Engineer: The target is an adhesin domain-containing protein from Embleya: MWPKRSPSFADRALGRPVRLCVLAGLLVGGSACAEPDSPSHATTRRARYIVDAPLTRLVIVGGAGRVRVVQGGPGSVRVTEIKRFGTDEPATEHVSAEGTLTLRHTVSGSAQVSYEVSVPPGLAVRVGTTSGQVTLTGLSGDLEARTAHGGIRGERLTARTVVARADRDAVDLSFAAPPDRVDAEGDDVRVRLPAGTAYATDASSEHGSVKVDVARDPAAPHGVRVHATSGEADILPTR

The starting minibinder is: MRRKRSERSRELDERWDRELSKDLLIYYRALFPNASSEEIYEMFMKYYGPFFEDEGSIEILKKVLKEDEEK

Backbone model:
Amino acid sequence: MWPKRSPSFADRALGRPVRLCVLAGLLVGGSACAEPDSPSHATTRRARYIVDAPLTRLVIVGGAGRVRVVQGGPGSVRVTEIKRFGTDEPATEHVSAEGTLTLRHTVSGSAQVSYEVSVPPGLAVRVGTTSGQVTLTGLSGDLEARTAHGGIRGERLTARTVVARADRDAVDLSFAAPPDRVDAEGDDVRVRLPAGTAYATDASSEHGSVKVDVARDPAAPHGVRVHATSGEADILPTR
Amino acid sequence: MRRKRSERSRELDERWDRELSKDLLIYYRALFPNASSEEIYEMFMKYYGPFFEDEGSIEILKKVLKEDEEK
Repeated sequence: MWPKRSPSFADRALGRPVRLCVLAGLLVGGSACAEPDSPSHATTRRARYIVDAPLTRLVIVGGAGRVRVVQGGPGSVRVTEIKRFGTDEPATEHVSAEGTLTLRHTVSGSAQVSYEVSVPPGLAVRVGTTSGQVTLTGLSGDLEARTAHGGIRGERLTARTVVARADRDAVDLSFAAPPDRVDAEGDDVRVRLPAGTAYATDASSEHGSVKVDVARDPAAPHGVRVHATSGEADILPTR
Repeated sequence: MRRKRSERSRELDERWDRELSKDLLIYYRALFPNASSEEIYEMFMKYYGPFFEDEGSIEILKKVLKEDEEK
């Protein structure tokens, strides 16, 4: 039960356009049929916008839905919001202040909001989700991602600092350039690193195995920590 | 539920809570420039209460709000 029971200043003072709905997770006790109906009643709506303001950080705080962030050209952040819903369209907001662009959504029932975001080189990115896959592709700014339910994948990363934590799923990061610091935690964790340099590695698993197949040097300026709970904690060369 | 955390994992939790609280404070101050710190705290607890379920996370949020007031 996730009720936000306190009477809220936001509910009373701000009126309808800025009011946020607190959504409880909906669990209906009915049985699902073996062959679900086509989602012909599901509505998909896309909204696109560009943020040209000078930014140093992108923050995405999501409920349910996928988040994909890719590196694009310099200058602007380009956002596609993808909403899937039955009757009530989920609200989304974006706000730029103090060099930070924040993307937020509220979730109603089974509705989802997914983000596909193109960012300029060097932009720092922080992504937090309750449920949904996070994919980070080609990014060069500092990265931090956390999911409660859902995996985190990094592809062709050139980021110098990455923190990635999935509470209940896998973390799989692949680097195209050697990072300075990686902290990765999940049920299973794999980090792939370029050959040609050595790494200060720290790999552990509570209930699974550990594999480290990169050159190791505790004094290296490349620190890589991986920690798994139930599965493998792997530090491997990039394919 | 008896999740044992290493010292590093606990440090990452605390860092996450602090940095997220700072980012959301920027967001809320932009939306509600005249709100008091108490009103912002109420918004955090209403909309992010489940993410601040333990006492440590709440203490971090309160510290972030107090530091902002002193500036």

Analyst: Every structure and outcome here is a computed prediction rather than a laboratory measurement.

Engineer: The first step swaps K46→S and Y48→L in binder helix 2. K46 forms a salt bridge with target D11, while Y48 rests against target V61 and hydrogen-bonds to R104. Does this favour or disfavour binding?

Analyst: It favours predicted binding and becomes the reference, the design to build on. S46 only grazes target A10, and L48 target V61 and R104, but binder E38 gains contact with target W2. Smaller side chains may let the helix settle differently.

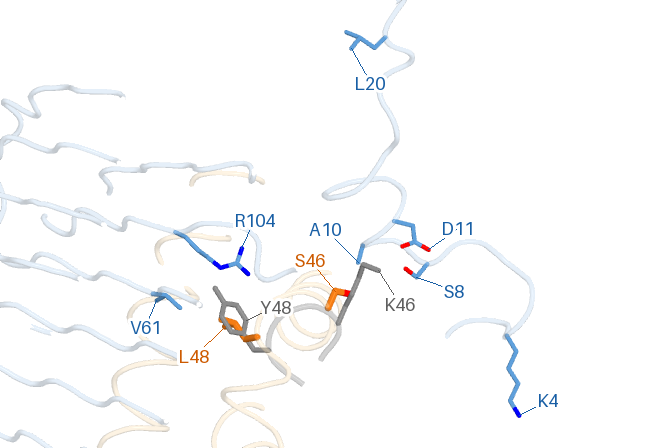
K46→S and Y48→L near target A10, D11, V61 and R104, with old side chains gray, new ones orange and target residues blue. Each close-up shows one of several predicted models, with close polar atoms joined by dashes; the text goes by what most predictions agree on, which may be fewer bonds.

Engineer: In helix 1, L12 lies against target R165 and D183, and Y27 meets target E93, V95, T102 and R104. Does L12→E with Y27→W enhance affinity over the reference?

Analyst: No, predicted affinity is greatly diminished, and no reliable binding arrangement emerges. Glutamate might repel target D183, or tryptophan might be too bulky.

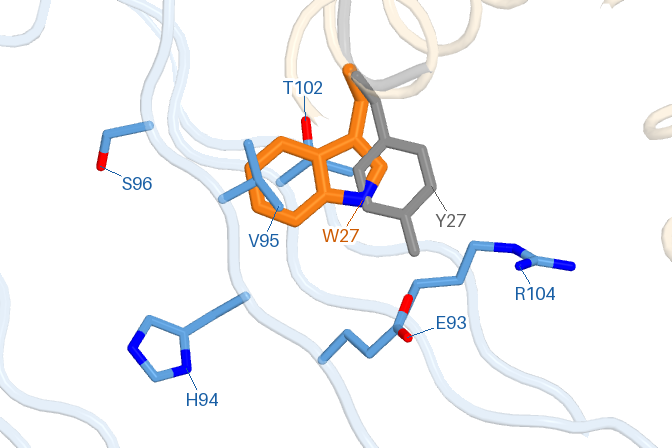
Y27→W, overlaid on the reference pose, near target E93, V95, T102 and R104.

Engineer: What is the expected effect of S9→N with E19→K? In helix 1, S9 hydrogen-bonds to target R165, E185 and R225, and E19 forms a salt bridge with target R126.

Analyst: Binding is expected to fall sharply, so the reference stays. The binder cannot be placed confidently. Lysine may repel target R126, though asparagine could also upset the serine's hydrogen bonds.

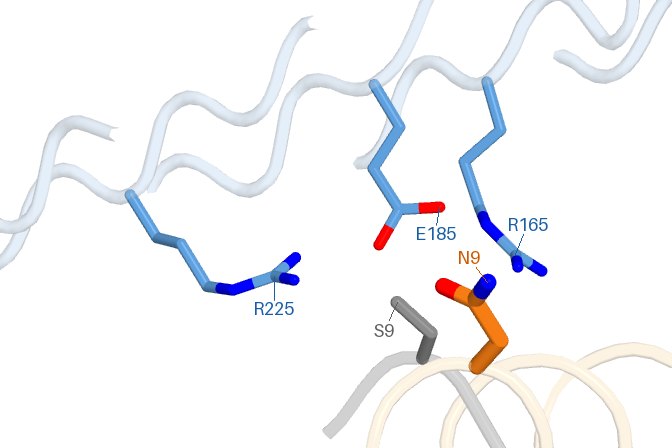
S9→N, overlaid on the reference pose, near target R165, E185 and R225.

Engineer: Comment on L20→F in helix 1 with L48→D in helix 2. Binder L20 only brushes target V61 and R126, as L48 does target V61 and R104.

Analyst: The pair favours modelled binding and becomes the reference. F20 sits against target V61, and D48 forms a salt bridge with target R104. Binder Y47 and F51 also gain contacts with target L20 and T130, respectively. Either the charge pairing or the fuller packing could explain the gain.

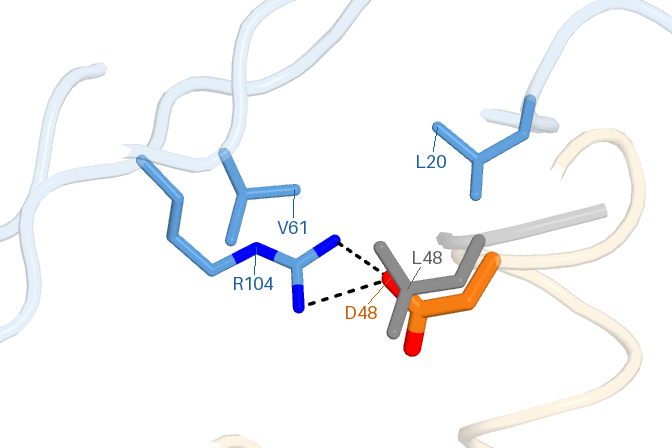
L48→D near target L20, V61 and R104.

Engineer: Does Y27→F with Y47→D enhance affinity? Y27 lies across target V95, T102 and R104, and Y47, in helix 2, touches target L20.

Analyst: No, computed affinity is diminished. F27 keeps those contacts and adds target E93, but the binder shifts, and D47 pairs with target R104 while binder D48 loses that bridge. The second aspartate may merely displace the first, at the cost of tyrosine's packing.

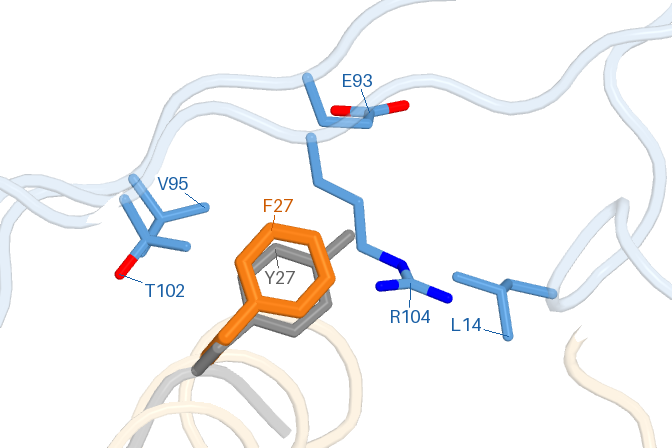
Y27→F near target E93, V95, T102 and R104.

Engineer: What should I expect from Y27→F combined instead with F20→L, which removes the ring touching target V61?

Analyst: Essentially no change in predicted binding, so the reference stands. L20 just skims target V61, while F27 adds target F9 and E93. The binder moves, restoring its E19 bridge to target R126 but losing some contact with target W2. Neither the F20 ring nor the Y27 hydroxyl seems essential, although their effects could offset.

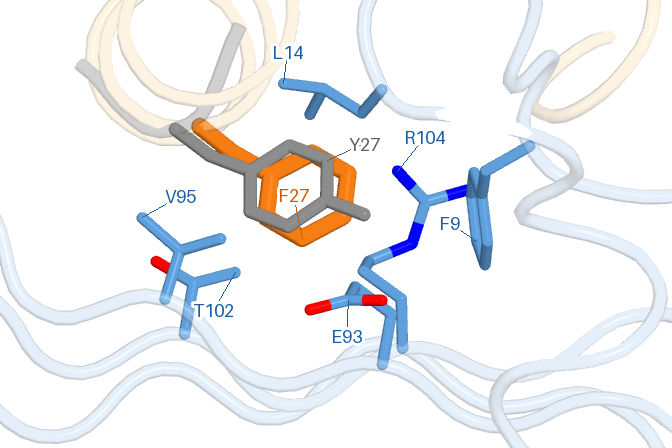
Y27→F near target F9, E93, V95, T102 and R104.

Engineer: Do E19→V and E39→R favour binding or disfavour it? In the reference, E19 only lightly touches target R126, and E39, in helix 2, has no consistent partner.

Analyst: They strongly disfavour predicted binding, leaving no dependable pose. The old contacts don't explain so large a loss. Removing two acids and adding an arginine may suit this arginine-rich surface poorly.

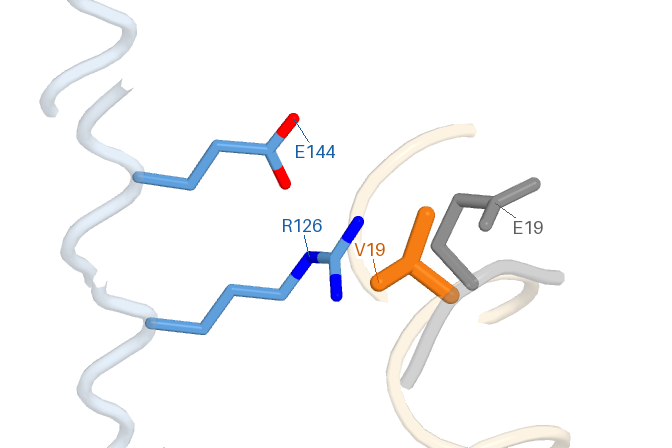
E19→V near target R126 and E144.

Engineer: In helix 1, Y28 hydrogen-bonds to target R104, and A30 grazes target V95 and A97. Is affinity enhanced by Y28→F with A30→V?

Analyst: No, it is predicted to be diminished. F28 rests on target R104 and V30 on target V95, but the binder shifts, and its F51 leaves target V61. The lost hydrogen bond may matter, or the branched valine may nudge the helix.

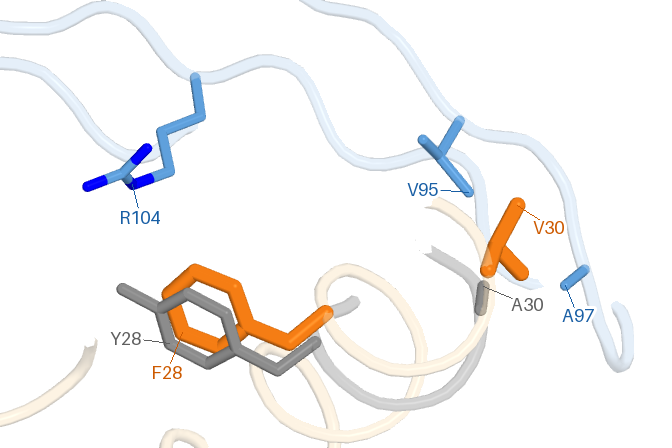
A30→V and Y28→F near target V95, A97 and R104.

Engineer: Briefly, what is expected of Y41→H with M43→F in helix 2? Y41 leans on target W2, and M43 has no lasting target contact.

Analyst: Binding is expected to stay about the same, and neither swap is kept. Neither new residue holds a target contact, and binder S37 and K62 also leave target W2 as the pose changes. Those contacts may contribute little.

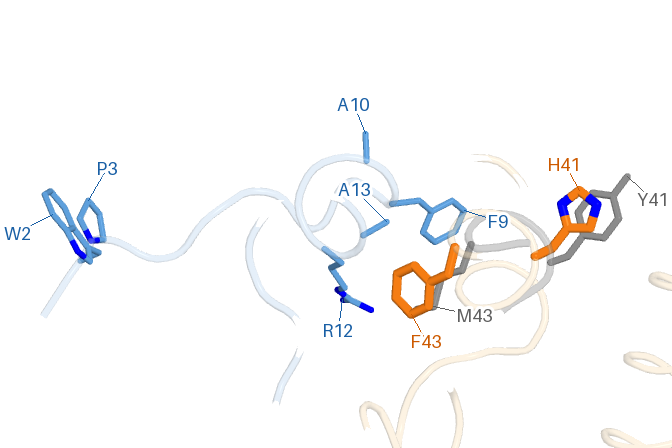
M43→F and Y41→H near target W2, P3, F9 and A10.

Engineer: Comment on E38→L in helix 2 with L65→F in helix 3. Both old residues touch target W2, and E38 also meets target P3.

Analyst: They disfavour computed binding. The replacements keep those partners, but binder S37 loses target W2, and binder F51 loses target G128 and T129. The cost may lie in that disturbed packing elsewhere.

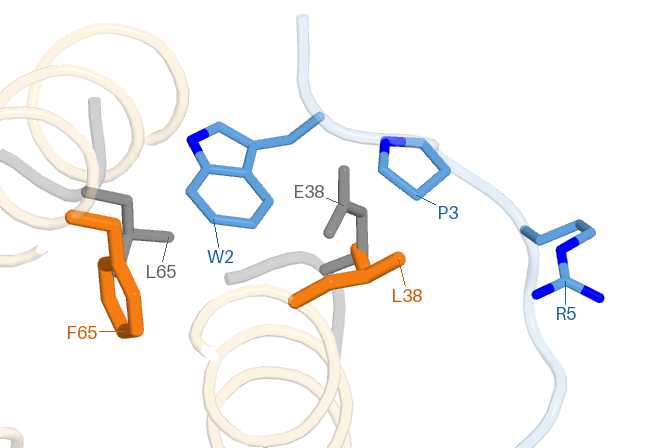
E38→L and L65→F near target W2, P3 and R5.

Engineer: Does E38→W with D48→L improve on the reference's affinity? E38 sits against target W2 and P3, and D48 bridges to target R104.

Analyst: No, modelled affinity is diminished. W38 contacts target P3 and S6, while L48 scarcely reaches target V61 and R104. Target R104 loses both the salt bridge and its hydrogen bond from binder Y28, a plausible cause, though the tryptophan may contribute.

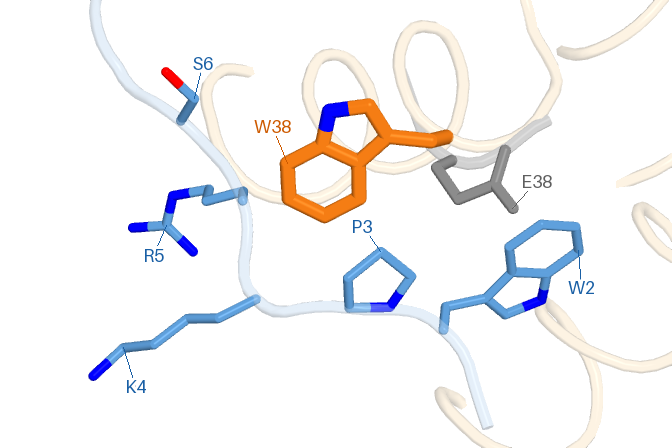
E38→W near target W2, P3 and S6.

Engineer: What effect is expected from E19→Y with Y41→F? E19 brushes target R126, and Y41 touches target W2.

Analyst: Binding is expected to diminish greatly, with no trustworthy placement from which to read contacts. Losing the acid at binder position 19 is a recurring suspect, though it has not been changed alone.

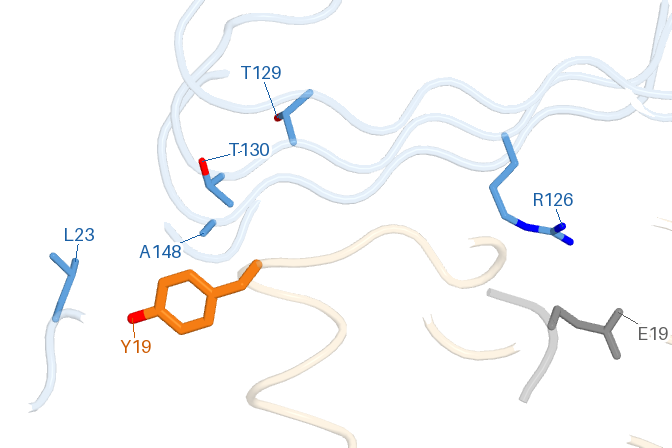
E19→Y, overlaid on the reference pose, near target R126, T129 and T130.

Engineer: Does Y41→F favour or disfavour binding alongside P50→F? In helix 2, Y41 meets target W2, and P50 meets target T130.

Analyst: It does neither in the prediction, so the reference holds. F41 has no stable contact. F50 touches target T130 and A148, while binder F51 loses T130 as the pose shifts, perhaps an even trade. Tolerance of Y41→F here points toward E19→Y as the previous step's problem.

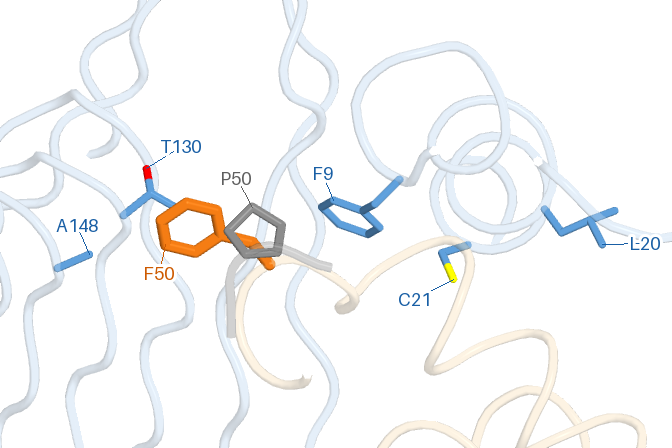
P50→F near target L20, T130 and A148.

Engineer: R15, in helix 1, bridges to target E144 but lies near the like-charged target R126. K62, in helix 3, touches target W2. Does R15→Y with K62→E enhance affinity?

Analyst: No, predicted affinity drops steeply. Y15 hydrogen-bonds to target E144, and E62 still touches target W2. However, the binder shifts, breaking its S9 hydrogen bond to target R225 and its D23 bridge to target R57. The R15 salt bridge may help align helix 1, though either swap could be responsible.

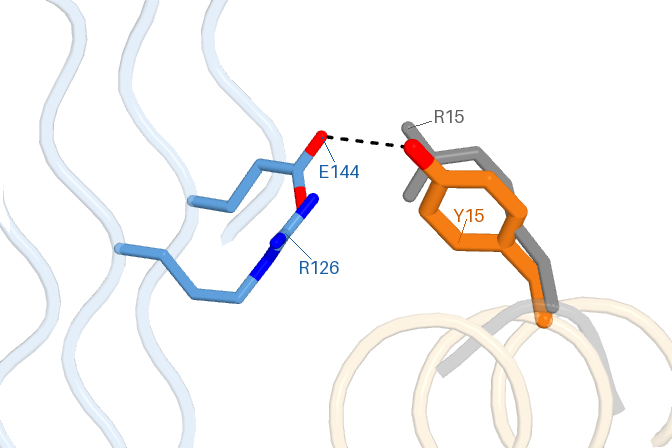
R15→Y near target R126 and E144.

Engineer: What is the expected effect of D23→M with Y28→T in helix 1? D23 bridges to target R57 and R126 and touches V59, while Y28 hydrogen-bonds to target R104.

Analyst: Much weaker binding is expected, and the binder's position becomes uncertain. Methionine cannot form those bridges, and threonine is probably too short to reach target R104.

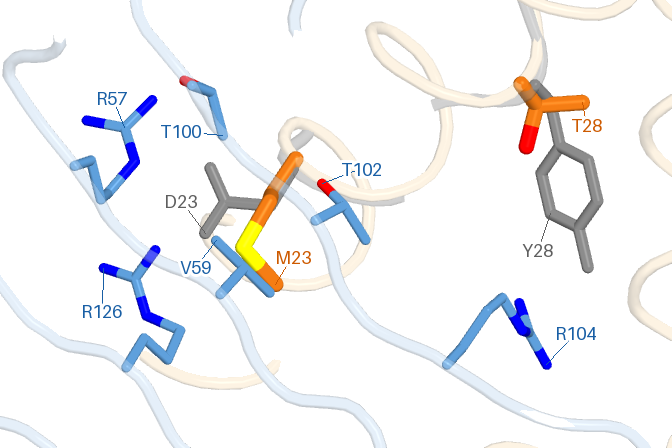
D23→M and Y28→T, overlaid on the reference pose, near target R57, V59, R104 and R126.

Engineer: Which design is best overall?

Analyst: The predictions favour the reference from step four, which differs from the start by L20→F, K46→S and Y48→D: MRRKRSERSRELDERWDREFSKDLLIYYRALFPNASSEEIYEMFMSYDGPFFEDEGSIEILKKVLKEDEEK

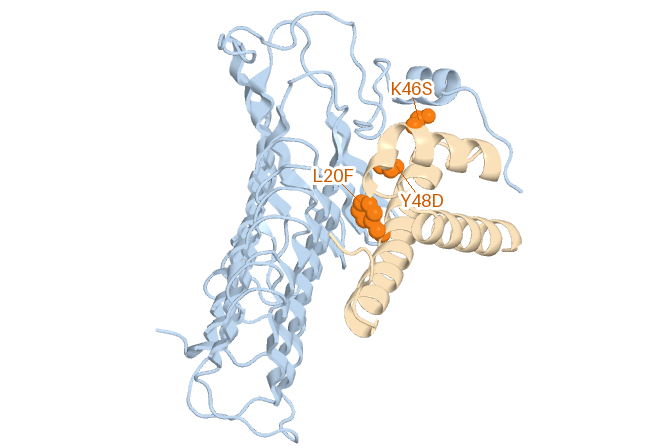
The final complex, with the target pale blue, the binder pale orange and side chains that differ from the start as orange spheres.

Engineer: What does this target want from a binder?

Analyst: The predictions favour acids facing the arginines on its strands: binder D13 with target R146 and R165, D23 with target R57 and R126, and D48 with target R104. Binder R8 and R15 answer target D183 and E144, while S9 and Y28 supply hydrogen bonds.

They also favour nonpolar packing alongside those charges. Binder L12 and W16 lie against charged target side chains, an aromatic ring at binder position 27 covers target V95 and T102, and binder F51 spans target V61 and G128 to T130. Binder positions 20, 41, 43 and 50 appear more tolerant.

Because the swaps come in pairs, individual roles remain inferences. Still, the predictions argue against removing binder E19, despite its faint contact, or giving up the salt bridges of binder R15, D23 and D48. They also discourage dropping the binder's Y28 hydroxyl, making its E38 hydrophobic, or placing a competing acid at its position 47.